The surface this binder covers on its target, an EthD domain-containing protein, is mostly helical, with a stretch of strand alongside. It mixes greasy leucine and methionine side chains with small alanines and polar threonines and glutamines.

Here is the target sequence: MAKLVALYNVPADRNAFDAYYFEKHIPLAKSIPGLRRYEVSVGSVASAKGESPYALAAILSFDSLDALQQAMTTPEAAATTADLQNFAQAGVELLVFDTKEV

And here is our starting binder, a nanobody of 121 residues: QWQLVESGGGLVQAGGSLRLSCTASGFTFSKVDVAWYRQTAGNEREWVAFINLLGIILYAKSVKGRFTISRDNAKNTVYLQMNSLKPEDTAVYYCATVTYDPERGEPYEYWGQGTPVTVSS

Here is the predicted structure of the unmutated complex.
């Protein structure tokens, strides 16, 4: 499976971030073709280096890197990425990678 | 109005290089995702390369290591540097962008007219 991981920085207003993310952003992101699994962190995102810079981690799973690549080029994915400016002003890091079971 | 214009296509021998340009006008190009596609006669358009607005870059397996996508936001232009060209790369190359129209409240796509590339053996 291939993964798209979003690491959201701690926002200025966590309640506003959570409200928008769960009510507006997640439904939009669920429209992305080929999305198999969508997981978000519960509670704090812990860091070994003390206070984590991240408020929420999201993991989106696709069948393959090819499927993820095709999904990212769709209008639905473009709309989802563009929507980040509406709630993720503190920043977000996107990571994309393939996986194998070991 | 939004316009996408591809340029830089032409005839080149196998092993050669071309640099394609896609220039946008009509709004802030740096706020959208951009993809290159190609199409041979009688076939569906094939995705080639992609860069999203946050800078994630993806390539089709058939071109990885040979093609490089880049973006110059100051010029509203995305480039596709094509090296080590093969006859199989012969196609009409299109740039496309997807944007969110705040007046419509939904995503939509823009496509250029295409630039033909011919790679002779």
């Amino acid at each position: 499976m291939a993964k798209l991981v979003a690491l959201y920085n701690v926002p200025a207003d966590r309640n506003a971030f959570d409200a928008y993310y769960f009510e507006k952003h997640i439904p939009l992101a669920k429209s992305i073709p080929g999305l198999r699994r969508y997981e978000v962190s519960v509670g704090s995102v812990a860091s070994a280096k003390g206070e984590s810079p991240y408020a929420l981690a999201a993991i989106l799973s696709f069948d393959s890197l090819d499927a993820l690549q095709q999904a990212m080029t769709t209008p639905e994915a473009a709309a989802t990425t563009a929507d980040l400016q509406n709630f993720a002003q503190a920043g977000v890091e996107l990571l994309v990678f393939d996986t194998k079971e070991v | 109005q939004w316009q996408l214009v591809e340029s830089g296509g032409g005839l080149v021998q196998a092993g050669g290089s071309l640099r394609l340009s896609c220039t946008a006008s009509g709004f802030t190009f740096s706020k959208v995702d951009v993809a290159w596609y190609r199409q041979t006669a009688g076939n569906e358009r094939e995705w080639v390369a992609f860069i999203n607005l946050l800078g994630i870059i993806l390539y089709a397996k058939s071109v990885k290591g040979r093609f490089t996508i880049s973006r110059d936001n100051a010029k509203n232009t995305v480039y596709l540097q094509m090296n080590s060209l093969k006859p199989e790369d012969t196609a009409v190359y299109y740039c496309a962008t997807v944007t969110y129209d705040p007046e419509r409240g939904e995503p939509y796509e823009y496509w250029g007219q295409g630039t033909p590339v011919t790679v002779s053996s």

All the structures and binding effects you will meet come from computer prediction, not from measurements at the bench. Residues are numbered sequentially along each chain, without an antibody scheme. Each trial modifies the current lead, the best design so far, and is compared with it.

## Trial 1: CDR1 and CDR3

We begin with D33->I + V98->Y, which is predicted to weaken binding greatly. In the starting binder, D33 in CDR1 rests on the target's A78, while V98 in CDR3 touches target P75 and A78. The variant cannot be placed on the target reliably. Two bulkier side chains may crowd this helix, but we cannot separate their effects.

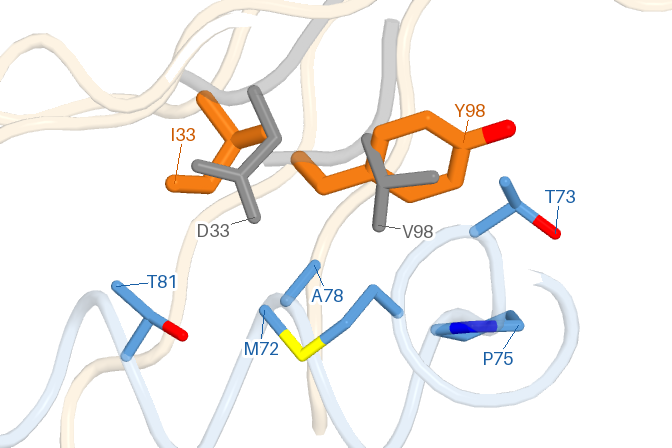
D33->I + V98->Y is shown near target P75, A78 and T81, with old side chains in gray, new ones in orange and target residues in blue. Dashes in these pictures mark polar contacts in a single prediction; the text follows the consensus of the predictions, so the two can differ.

## Trial 2: Position 33

D33->F alone also weakens predicted binding severely. The aspartate's contact with target A78 gives way to a complex too uncertain to read. Perhaps a phenyl ring needs more room than the helix allows. The starting design remains the current lead.

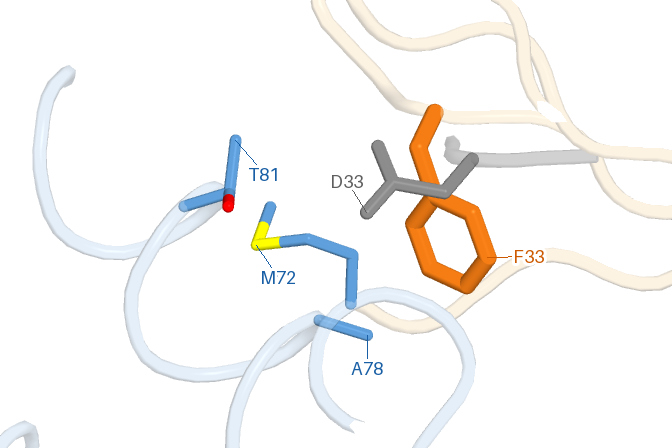
D33->F is shown beside target M72, A78 and T81.

## Trial 3: Position 58

With L58->F, the model predicts stronger binding. This CDR2 leucine lies against target Q69 and M72; phenylalanine keeps both and reaches L68 and V96 as well. The broader ring plausibly covers more hydrophobic surface between helix and strand, outweighing a lost hydrogen bond from the backbone of binder Y59 to target Q69. We carry F58 forward.

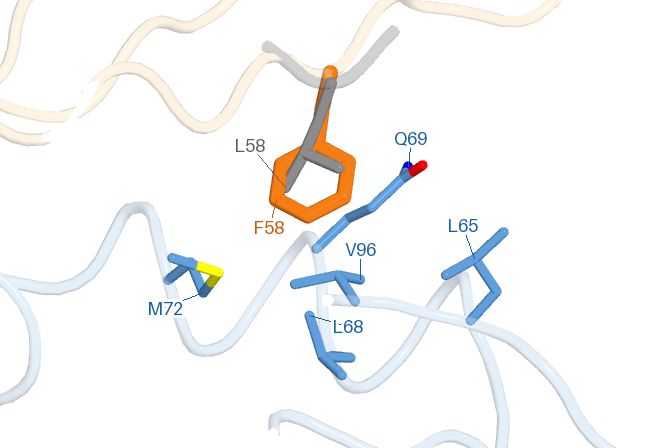
L58->F is shown among target L68, Q69, M72 and V96.

## Trial 4: Two tyrosines

Next comes I56->Y + F58->Y, and computed binding is far weaker. In the current lead, these CDR2 neighbours share target M72 and V96, with binder I56 also touching target L94. The tyrosine pair yields no dependable arrangement. Extra bulk or the cost of burying hydroxyl groups could be responsible, at either position.

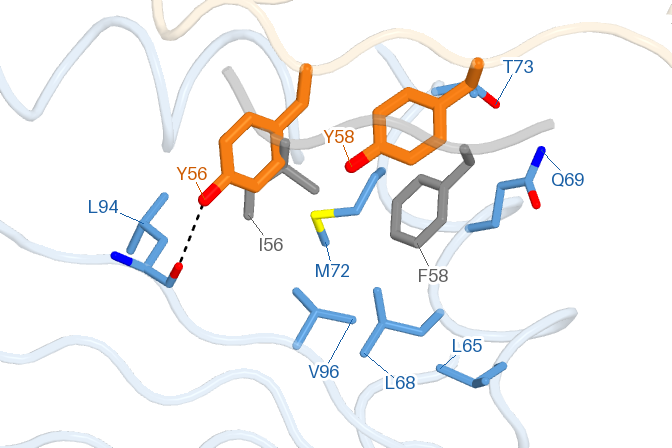
I56->Y + F58->Y appears with target L68, Q69, M72, L94 and V96.

## Trial 5: CDR2 and CDR3

L54->N + T99->Y is expected to weaken binding. Binder L54 nestles against target T81, L84 and L94, whereas asparagine keeps only L94. In CDR3, T99 just grazes target A78, and tyrosine finds no lasting partner. A polar amide probably suits the leucine-rich patch poorly, although the tyrosine may contribute too.

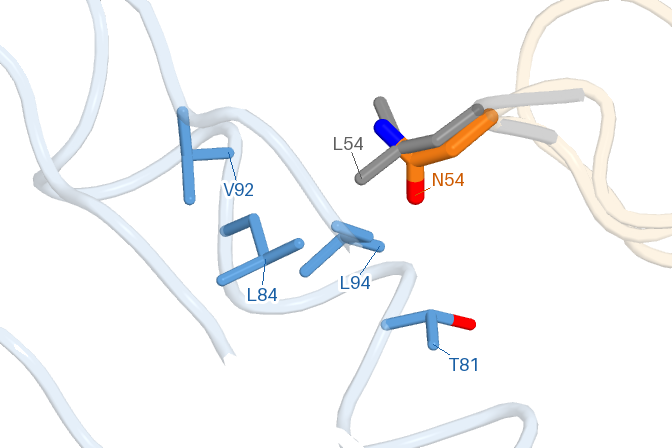
L54->N is drawn with target T81, L84, V92 and L94.

## Trial 6: Positions 58 and 98

Predicted binding weakens sharply with F58->S + V98->I. Beforehand, binder F58 spans target L68, Q69, M72 and V96, and binder V98 meets target P75. Afterwards, the model cannot settle on a placement. Trading a broad ring for a small polar group is a likely cause, though this pair does not isolate it.

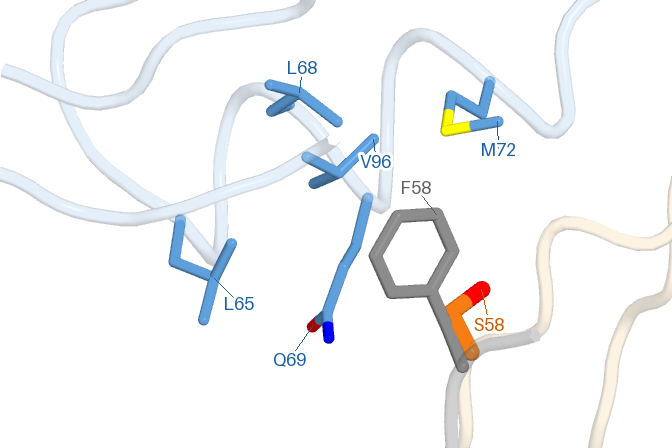
F58->S is drawn with target L68, Q69, M72 and V96.

## Trial 7: Position 53

L53->F, in CDR2, weakens modelled binding. Both side chains lie against target T81 and A82, so the larger ring gains no new partner. Meanwhile, the salt bridge between binder K61 and target D66 disappears, suggesting that accommodating the ring disturbs the fit elsewhere.

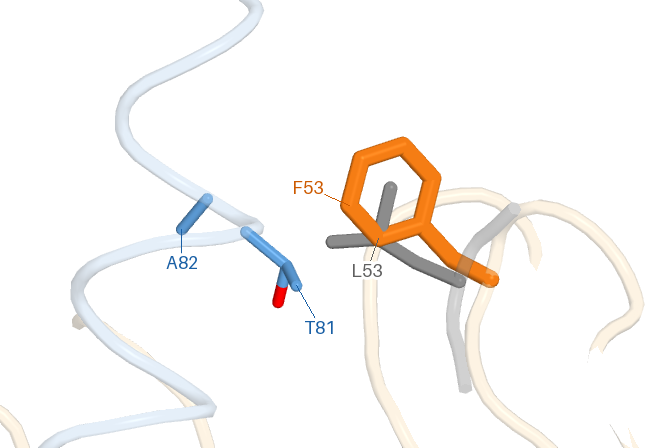
L53->F appears beside target T81 and A82.

## Trial 8: Position 98

V98->L leaves predicted binding essentially unchanged. Valine touches target P75, and the longer leucine adds T74 and A78. So a longer list of neighbours need not mean a better design. The current lead keeps its valine.

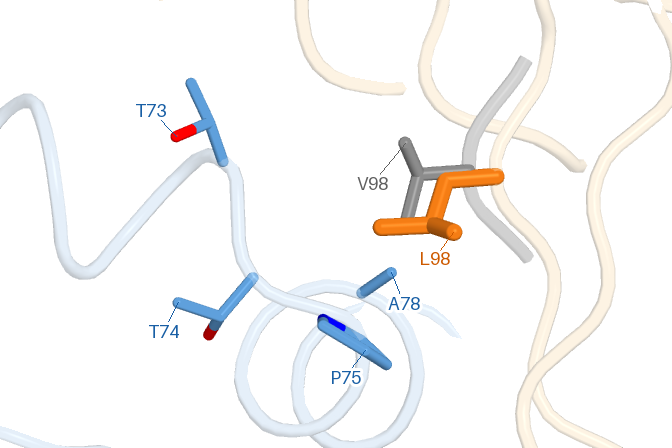
V98->L is shown with target T74, P75 and A78.

## Trial 9: CDR1 and CDR2

K31->N + F50->L is predicted to strengthen binding. Binder K31 has no consistent partner, whereas asparagine meets target Q85. Binder F50 touches target M72 and T73, and the smaller leucine keeps only M72.

The whole nanobody also shifts. Its D33 leaves target A78 and hydrogen-bonds to T81, and its L54 gains target V92, while its L53 and I56 lose target A82 and M72, respectively. One reading is that removing the ring lets the binder settle differently, but this trial alone cannot assign credit. Both substitutions enter the current lead.

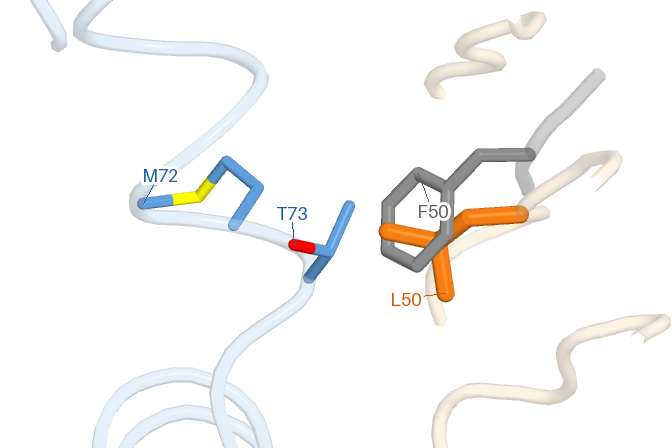
F50->L is shown next to target M72 and T73.

## Trial 10: Two shorter side chains

Now take D33->S + L54->V: binding is much weaker in the model. Serine only brushes target T81, losing the aspartate's hydrogen bond, and valine keeps target L94 but gives up V92. Binder L53 picks up target L84, evidently too little to compensate. Both replacements may simply lack the reach.

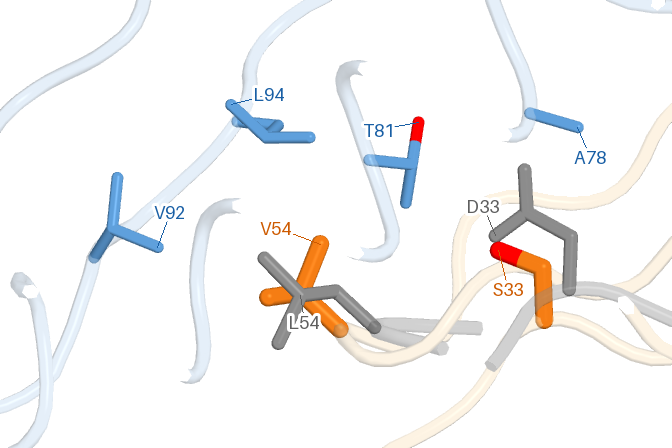
D33->S + L54->V appears with target A78, T81, V92 and L94.

## Trial 11: Acid to amide

D33->N brings a large predicted weakening. Asparagine rests on target A78 instead of hydrogen-bonding to T81. The binder gains contacts with target P75 but loses others with D83, Q85 and V92. Since the two side chains are similar in size, the carboxylate, a good acceptor for a threonine hydroxyl, seems to help hold the binder in register.

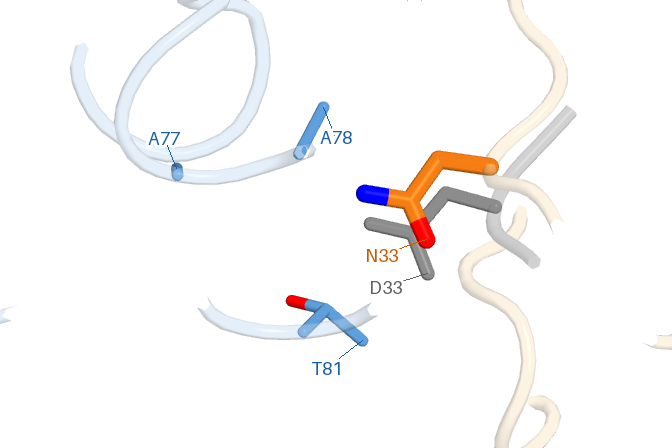
D33->N is drawn beside target A77, A78 and T81.

## Trial 12: Position 107

P107->I strengthens computed binding. This CDR3 proline touches only target A79, while isoleucine extends across P75, E76 and A79. A branched hydrophobic side chain probably covers this end of the helix more fully, even though binder P102 loses target N86. I107 joins the current lead.

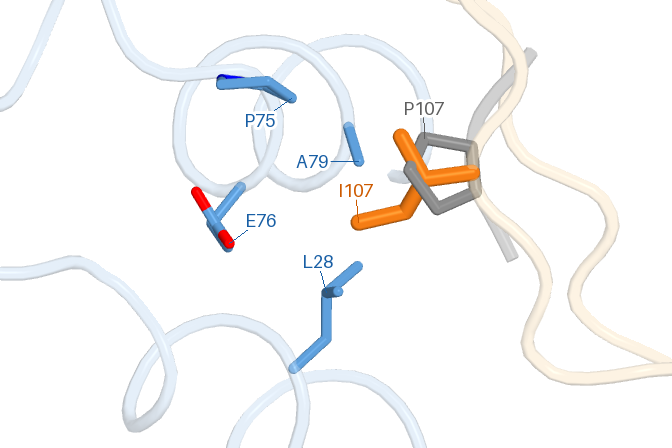
P107->I is shown with target P75, E76 and A79.

## Trial 13: An amide at 58

With F58->N, expected binding is drastically weaker. The ring's contacts with target L68, Q69 and M72 give way to a glancing touch on T73. The binder shifts, its W2 and T28 finding target Q85, but its D33 and Y37 lose their hydrogen bonds to target T81 and T73. This suggests that the hydrophobic ring anchors the wider arrangement.

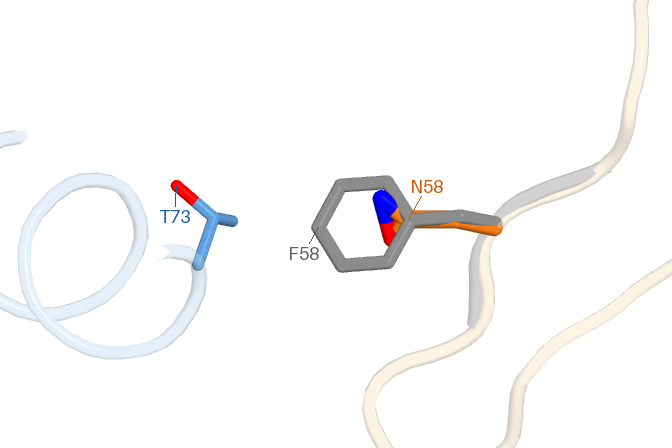
F58->N is shown near target T73, with the old binder laid onto the new pose.

## Trial 14: Lysine at 31

N31->K makes no appreciable difference to predicted binding. Asparagine sits against target Q85, while lysine only skims A82 and Q85. That contact therefore looks dispensable, pointing to F50->L as the likelier source of the gain in trial 9. We keep N31.

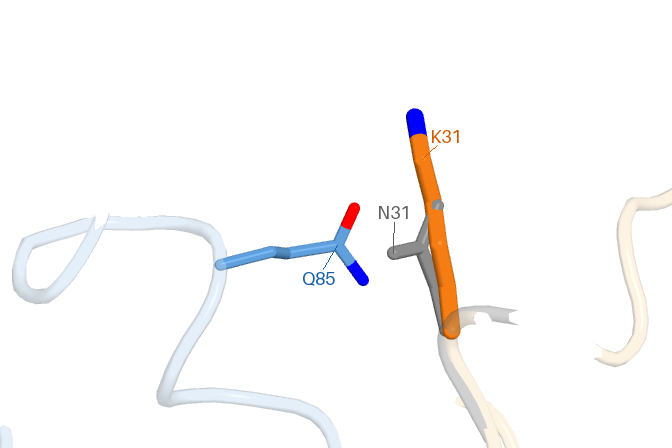
N31->K appears beside target Q85.

## Trial 15: Tyrosine at 31

N31->Y is predicted to weaken binding substantially. Like asparagine, tyrosine lies against target Q85, and it even adds a backbone hydrogen bond to that residue. The contacts do not explain this result.

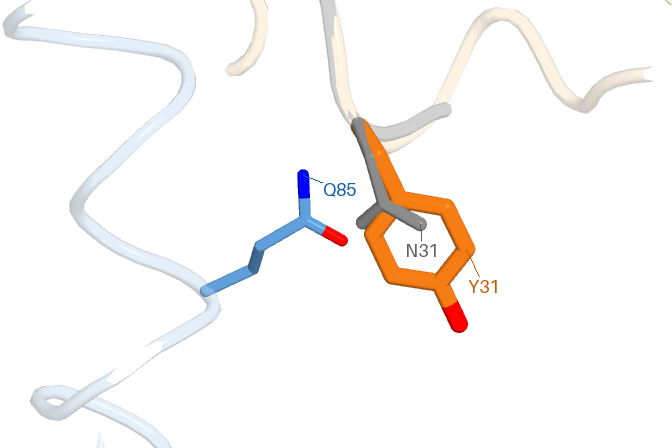
N31->Y is drawn next to target Q85.

## Trial 16: Positions 33 and 98

For D33->Y + V98->L, the model gives far weaker binding. Tyrosine sits on target A78 without the hydrogen bond to T81, and leucine keeps target P75 and A78 but loses A79. Binder N31, Y37 and L54 lose interactions too. Because V98->L is neutral in an earlier background, suspicion falls mainly on the tyrosine.

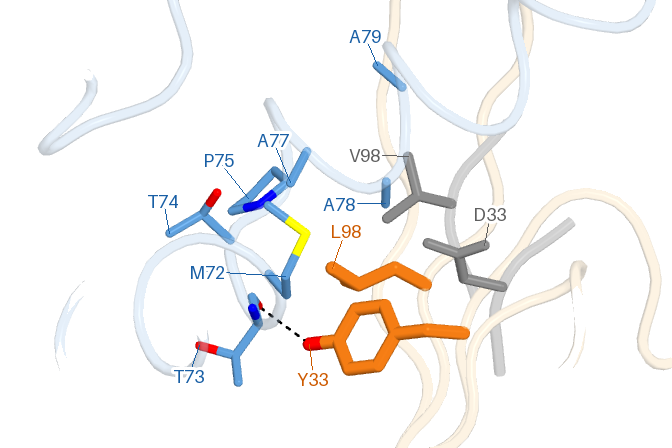
D33->Y + V98->L is shown with target T73, P75, A78 and A79.

## What this target wants

The best design overall comes from trial 12. It carries K31->N + F50->L + L58->F + P107->I and is predicted to bind far more strongly than the start, with a confidently modelled interface.

Here is its sequence: QWQLVESGGGLVQAGGSLRLSCTASGFTFSNVDVAWYRQTAGNEREWVALINLLGIIFYAKSVKGRFTISRDNAKNTVYLQMNSLKPEDTAVYYCATVTYDPERGEIYEYWGQGTPVTVSS

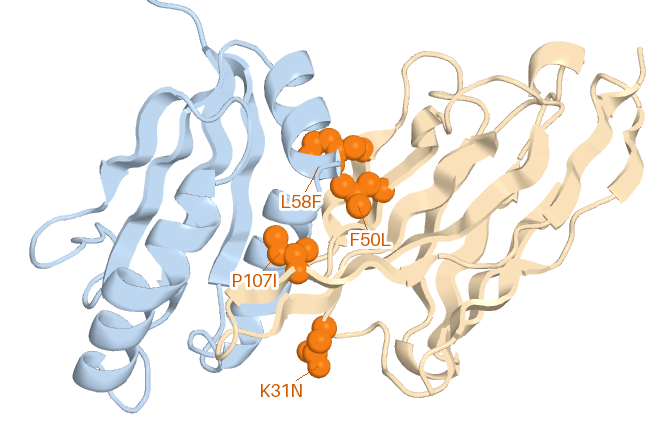
The whole final complex is shown with the target in pale blue, the binder in pale orange and the side chains that differ from the start as orange spheres.

The predictions favor a hydrophobic CDR2, with phenylalanine at 58 against target L68, Q69 and M72, and probably leucine at 50 beside it. Binder L53, L54 and I56 continue that aliphatic cover from target T81 and L84 onto the strand residues V92, L94 and V96.

In CDR1, they favor aspartate at 33, hydrogen-bonded to target T81, while position 31 accepts asparagine or lysine. In CDR3, isoleucine at 107 and a modest aliphatic residue at 98 cover the helix around target P75 and A79. Binder Y37, W47 and Y100 also contact the target, though no trial varies them.

The things to avoid, by these predictions, are replacing the binder's D33, putting small polar residues at 58, and introducing phenylalanine at 53 or tyrosine at 31. Shorter or polar residues at 54 and tyrosines at 56 and 58 also look unfavorable, although that evidence comes only from paired substitutions.